# Editing a nanobody against a Francisellaceae WGR domain protein

Target, a WGR domain protein from Francisellaceae: MIELETDTKFYHISIIEDLLGDLLVVCDYGSKLTKFVRRKNIHVASMSEATAVIDRIAKVRGRHGYVKVHLNFKDY

Starting binder, a nanobody: QVQLQESGGGLVQAGGSLRLSCAASGSTLNVNFVGWYRQAPGKQRELVAVIFASLTDYADSVKGRFTISRDNAKNTVYLQMDSLRPEDTAVYYCNARNVLRPELEYWGQGTQVTVSS

Predicted starting complex, target first:
Amino acid sequence: MIELETDTKFYHISIIEDLLGDLLVVCDYGSKLTKFVRRKNIHVASMSEATAVIDRIAKVRGRHGYVKVHLNFKDY
Amino acid sequence: QVQLQESGGGLVQAGGSLRLSCAASGSTLNVNFVGWYRQAPGKQRELVAVIFASLTDYADSVKGRFTISRDNAKNTVYLQMDSLRPEDTAVYYCNARNVLRPELEYWGQGTQVTVSS
């Protein structure tokens, strides 16, 4: 899991395989203050596409003031 | 199955540099979480650096001195170690995880790094 945040917002990114074997980039994001969470699922055809999507999201979030907090390797 | 082979360790004077390599072979599909760990005598193994996609993270003790990078064409991950200190002396292990099945974890045999004062 990749964790990005500002002082007031969070953006979490993960990769899963669904029940059909399709790869999904899952984004959970929202406000730290209101506890509202939104989810976006992005279908990708390969791990290469998944990592390209993640790199693009991280770049865009960086331009909006998100900073990387954690690369979590113990979960999953 | 995935096999990891570390190389590049050795003896170096304080202030010097080394580049470690971790070459992956076998069933490397979805094995994209790669990290370097180290273990000094009498200490627990500790995380040094990790890479996933283009994202990297470092232990505080090595930030600014060590750089992790990846060459996807060679299935190889590197650790560039600059401004080495005697306390960096350890066996360095490469670790890789399956992104979809993180319980599927792979370790190399380790490479010794010794930094003399």

The site spans a target helix (Met47, Thr51, Asp55), hydrophobic strand residues (Ile2, Ile15, Leu71) and a loop (Phe73, Tyr76). Numbering is sequential along each chain, not by an antibody scheme. All structures and binding effects here are computed, not measured. Each step edits the binder and is compared with the reference, the best design so far.

## Step 1

Q: What does E103S do in CDR3?

A: It is predicted to be neutral. Neither glutamate nor serine makes lasting contact with the target, so the reference stays.

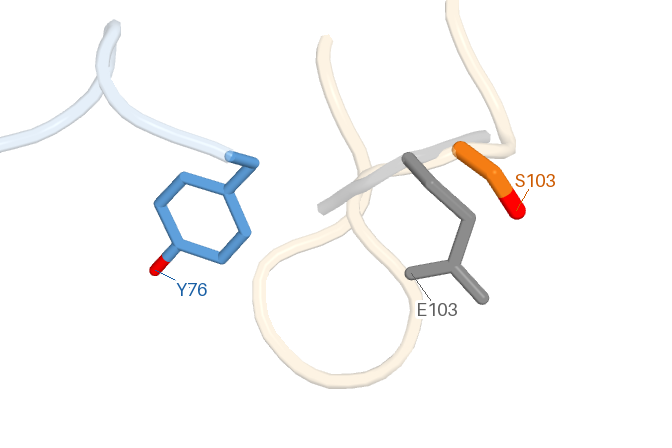
E103S near target Tyr76, with the old side chain gray, the new one orange and target residues blue. The close-ups each come from a single predicted structure, whose polar contacts are dashed; the text goes by what most predictions agree on, which may be fewer bonds.

## Step 2

Q: How does D57E fare in CDR2?

A: Predicted affinity increases, and the edit is kept. Asp57 forms a salt bridge with target Lys68 and touches Leu71. Glu57 gives up the bridge but hydrogen-bonds to target His70 and the Leu71 backbone, lying against both. Its extra methylene probably provides the reach.

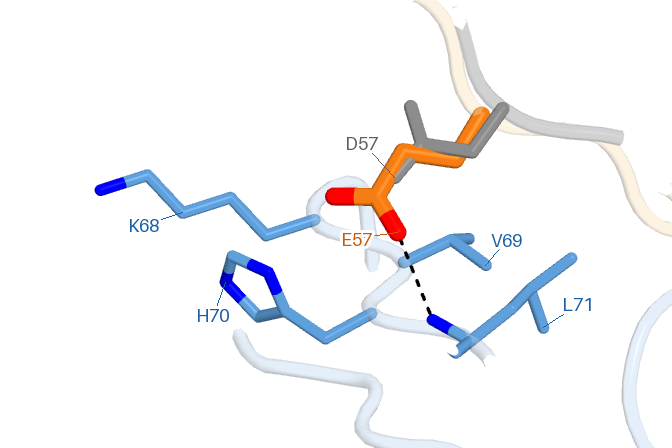
D57E with target Lys68, His70 and Leu71.

## Step 3

Q: What follows from F52I in CDR2?

A: Computed binding goes down, so the edit is dropped. Phe52 covers target Ile2, Ile15, Met47 and Thr51. With isoleucine, the binder shifts and this position meets target Leu71 and Phe73 instead. A smaller, branched side chain apparently cannot span the ring's patch.

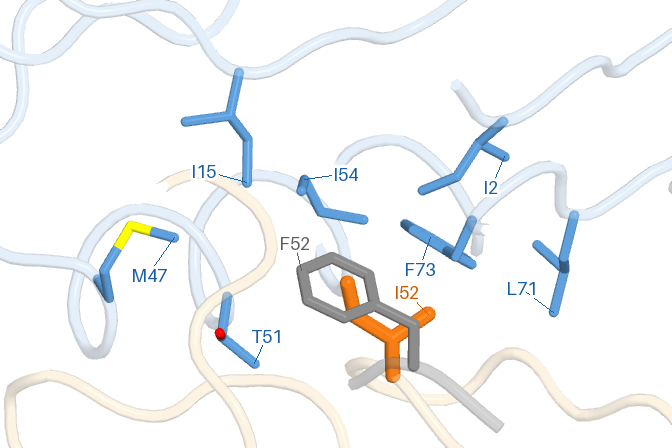
F52I with target Ile2, Ile15, Leu71 and Phe73.

## Step 4

Q: What about F52M in CDR2 with L100F in CDR3?

A: Predicted binding is greatly reduced, and both are discarded. Phe52 loses its ring, while a bulkier side chain replaces Leu100, which rests on target Ile15, Ile16, Leu23 and Met47. The variant cannot be placed reliably, and either edit could be responsible.

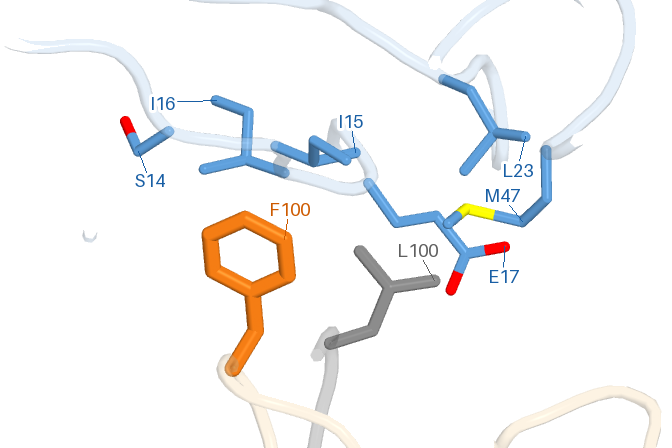
L100F, overlaid on the earlier pose, near target Ile15, Leu23 and Met47.

## Step 5

Q: How do F33S in CDR1 and E57R in CDR2 perform together?

A: The pair is predicted to be strongly deleterious and is dropped. It removes the Phe33 ring from target Ile2, Leu71 and Asn72, and reverses the charge facing target His70. With no dependable modelled complex, the cause stays unresolved.

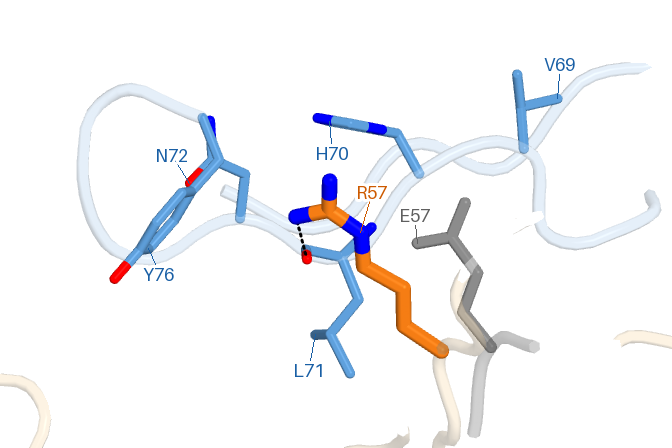
E57R near target His70 and Leu71.

## Step 6

Q: What happens with A53S in CDR2 and L100I in CDR3?

A: Computed binding goes up, and both enter the reference. Ser53 keeps alanine's contact with target Thr51 and adds a hydrogen bond to Asp55. Ile100 retains only target Ile15 among leucine's partners. The new bond is a plausible benefit, but neither edit is tested alone.

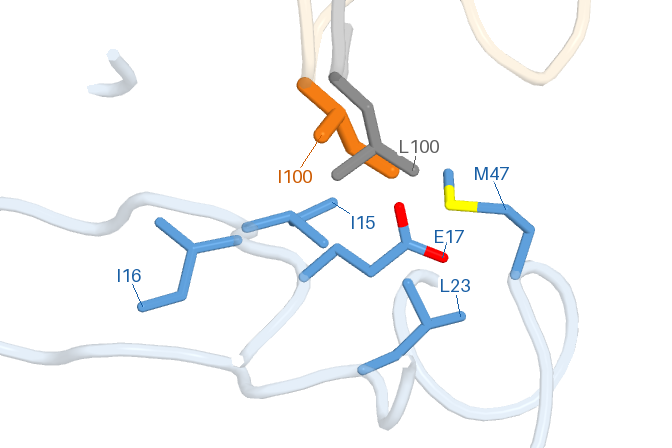
L100I near target Ile15, Leu23 and Met47.

## Step 7

Q: What is the effect of E57M in CDR2?

A: Predicted binding is essentially unchanged, so Glu57 stays. Methionine loses the hydrogen bonds to target His70 and Leu71 but lies against both. Nonpolar contact may compensate, suggesting that reach matters more than charge here.

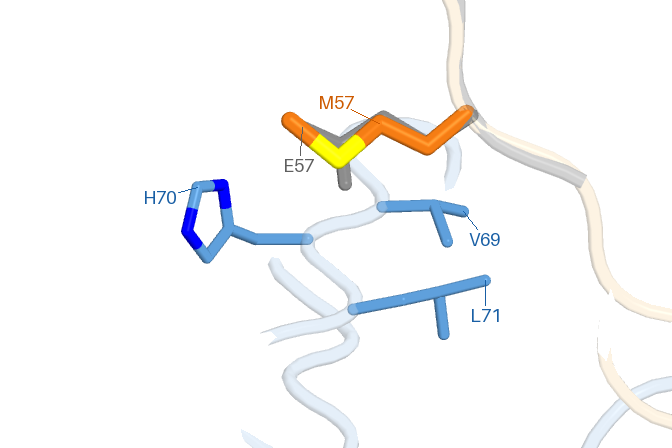
E57M with target Val69, His70 and Leu71.

## Step 8

Q: How does S54R fare in CDR2?

A: The edit is predicted to be neutral and is not kept. Ser54 hydrogen-bonds to target Asp55 through both backbone and side chain. Arg54 preserves the backbone bond and leans on Asp55, but forms no salt bridge despite the opposite charges.

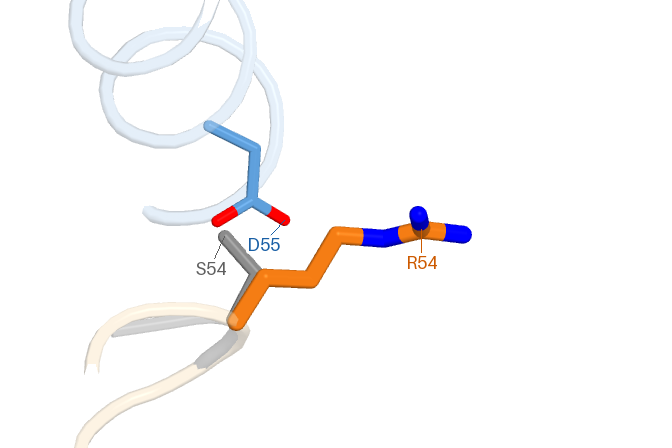
S54R with target Asp55.

## Step 9

Q: What do S54I and L55Q do together in CDR2?

A: Predicted affinity decreases sharply, and the reference stands. Ile54 touches target Asp55 without serine's hydrogen bonds. Gln55 bonds to target Asp55 and Lys68 and still meets Leu71, but loses leucine's contacts with Ile2 and Ala58. Mismatched polarity at either position could explain the drop.

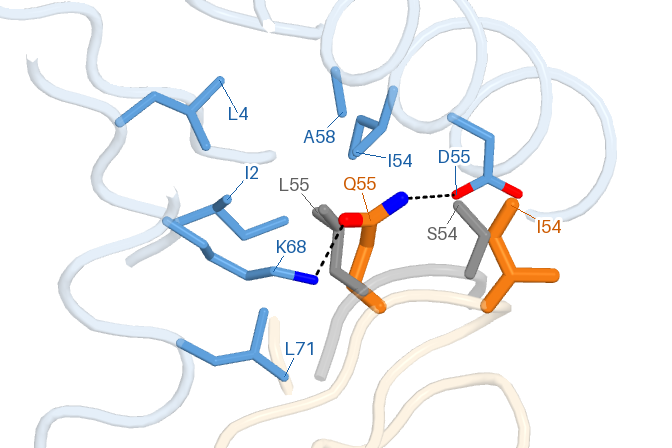
S54I and L55Q with target Ile2, Asp55, Ala58, Lys68 and Leu71.

## Step 10

Q: What comes of F33E in CDR1 with V99I in CDR3?

A: Computed binding falls steeply, so neither is kept. Phe33 contacts target Met1, Ile2 and Leu71, whereas Glu33 hydrogen-bonds to the target's Asn72 backbone. Ile99, like valine, only grazes target Ile15 and Met47. A charge beside hydrophobic surface may be costly, though the edits are not separated.

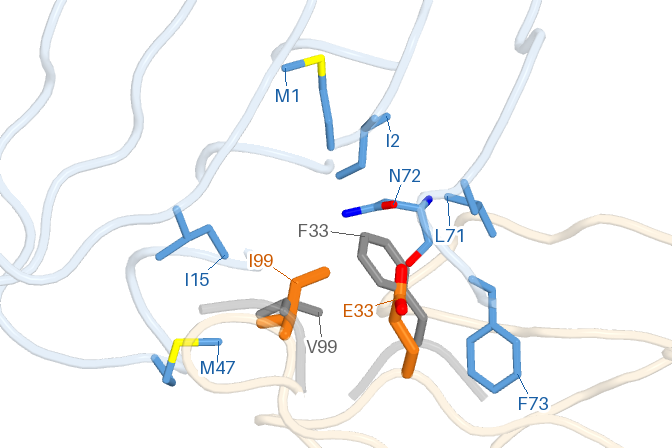
F33E and V99I with target Ile2, Ile15, Met47, Leu71 and Asn72.

## Step 11

Q: What about F52G in CDR2 with I100F in CDR3?

A: Predicted binding is much reduced, and the pair is discarded. Glycine removes the side chain covering target Ile2, Ile15, Met47 and Thr51, while phenylalanine adds bulk near Ile15. The binder's placement becomes uncertain, and neither edit can be singled out.

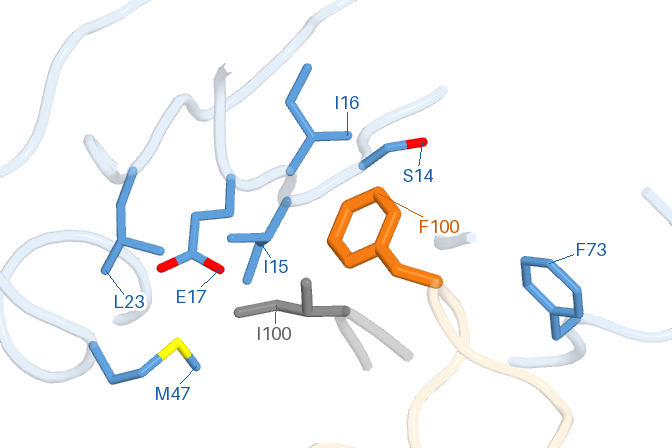
I100F, overlaid on the earlier pose, near target Ile15, Leu23 and Met47.

## Step 12

Q: What does N30M do in CDR1?

A: It is predicted to be beneficial and joins the reference. Asn30 brushes target Met47 and Thr51, and Met30 also brushes Ser48. Such faint contacts do not explain the gain.

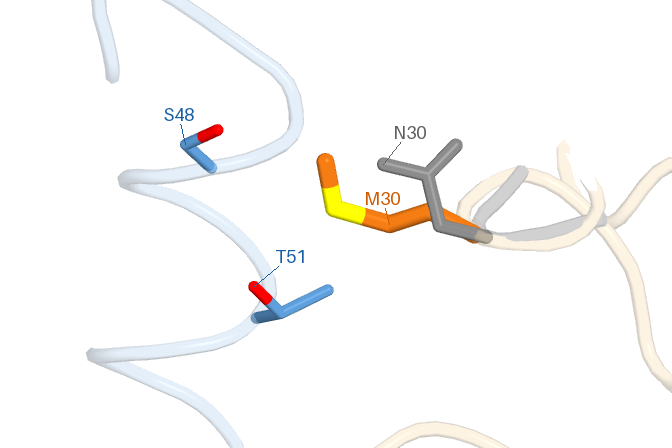
N30M near target Ser48 and Thr51.

## Step 13

Q: What follows from R97S in CDR3?

A: Predicted affinity decreases greatly, so Arg97 stays. Arginine lies against target Phe73, while serine only skims Lys74 and is probably too short to cover the ring. Binder Glu57 also loses its hydrogen bond to target His70.

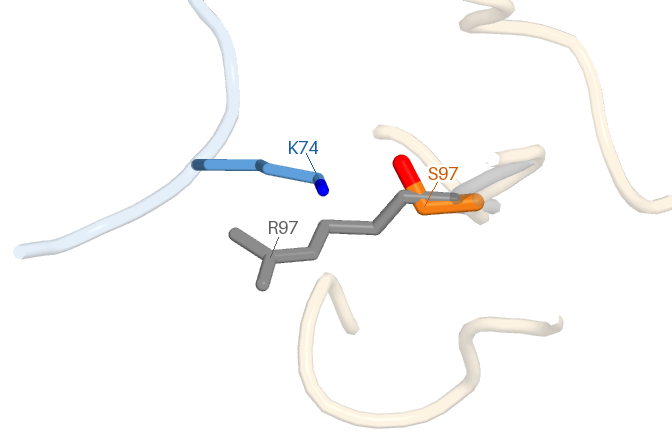
R97S near target Lys74, with the old binder overlaid on the new pose.

## Step 14

Q: How do F33V in CDR1 and R97F in CDR3 perform together?

A: Predicted binding is improved, and both are carried forward. Val33 keeps target Phe73 but releases Met1, Ile2 and Leu71. Phe97 meets target Phe73 and Lys74. The binder shifts, bringing its framework Tyr37 and Leu47 against target Tyr76. Shrinking one side chain may make room for the other's ring, but the credit belongs to the pair.

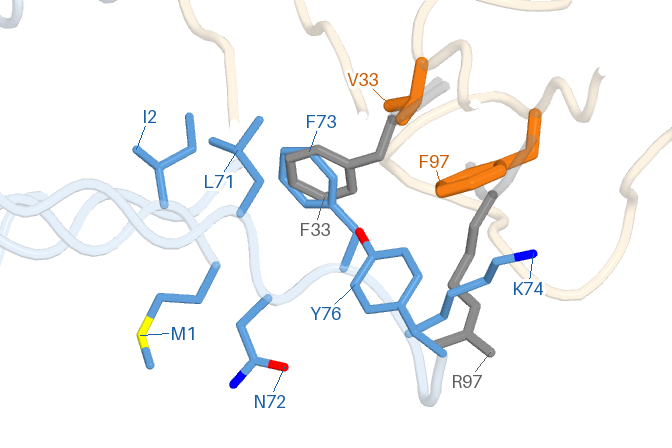
F33V and R97F with target Leu71, Phe73, Lys74 and Tyr76.

## Step 15

Q: What happens with F52I and L55T in CDR2?

A: Computed binding drops heavily, and both are dropped. Smaller residues replace Phe52, now touching target Ile2, Ile15, Thr51, Ile54 and Phe73, and Leu55, touching target Ile2, Ala58 and Leu71. No trustworthy arrangement emerges. Step 3 implicates F52I, but the share of L55T is unknown.

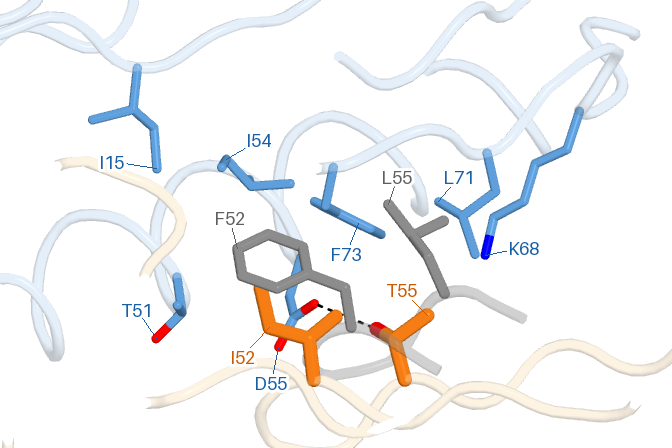
F52I and L55T near target Ile15, Ile54, Leu71 and Phe73.

## Step 16

Q: What is the effect of V99L in CDR3?

A: The edit is predicted to be strongly deleterious, so Val99 stays. Leucine keeps target Phe73 but trades Met47 for Ile15, which binder Phe52 no longer touches. The longer side chain may crowd that ring.

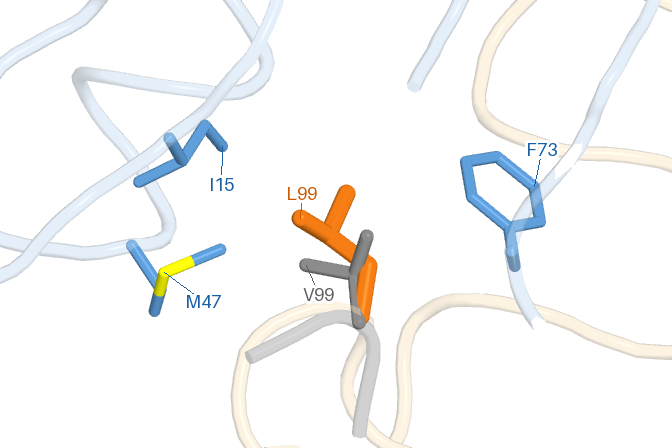
V99L with target Ile15, Met47 and Phe73.

## Step 17

Q: How does F52Y fare in CDR2?

A: Predicted affinity falls sharply, and Phe52 is retained. Tyrosine adds a hydrogen bond to target Thr51 but loses Ile15. Binder Ser54 loses its backbone bond to target Asp55, and binder Val99 leaves target Met47. Accommodating the hydroxyl seems to disturb the surrounding fit.

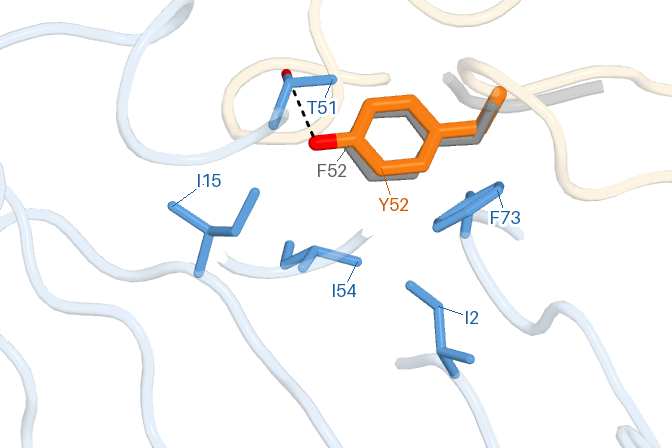
F52Y with target Ile2, Ile15, Thr51, Ile54 and Phe73.

## What this target wants

The best design comes from step 14 and carries N30M, F33V, A53S, D57E, R97F and L100I. Its predicted binding is far better than the start's, with a confidently modelled interface.

Its sequence: QVQLQESGGGLVQAGGSLRLSCAASGSTLMVNVVGWYRQAPGKQRELVAVIFSSLTEYADSVKGRFTISRDNAKNTVYLQMDSLRPEDTAVYYCNAFNVIRPELEYWGQGTQVTVSS

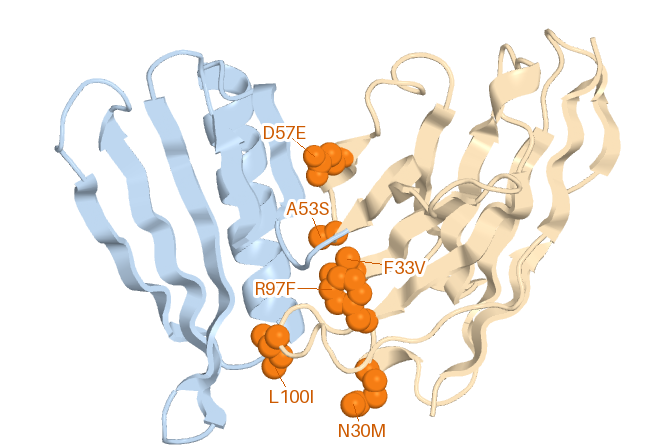
The final complex, with the target pale blue, the binder pale orange and side chains that differ from the start as orange spheres.

The predictions favor a hydrophobic center with hydrogen bonds around it. In CDR2, binder Phe52 covers target Ile2, Ile15 and Ile54, with Leu55 nearby against target Ala58 and Leu71. Serines at binder positions 53 and 54 bond to target Asp55, although 54 tolerates arginine. Position 57 suits glutamate or methionine, both long enough to lie along target His70 and Leu71.

Around target Phe73, the predictions favor binder Phe97 paired with Val33, and a compact Val99. Binder Ile100 touches target Ile15, Asn95 and Glu105 offer polar partners to target Lys74, and the framework meets target Tyr76. Methionine is favored at binder position 30, for unclear reasons.

They argue against shrinking Phe52 or adding a hydroxyl to it, serine at 97, and leucine at 99. Polar residues at 33 or 55 and phenylalanine at 100 also warrant caution, though each is tested only alongside another edit.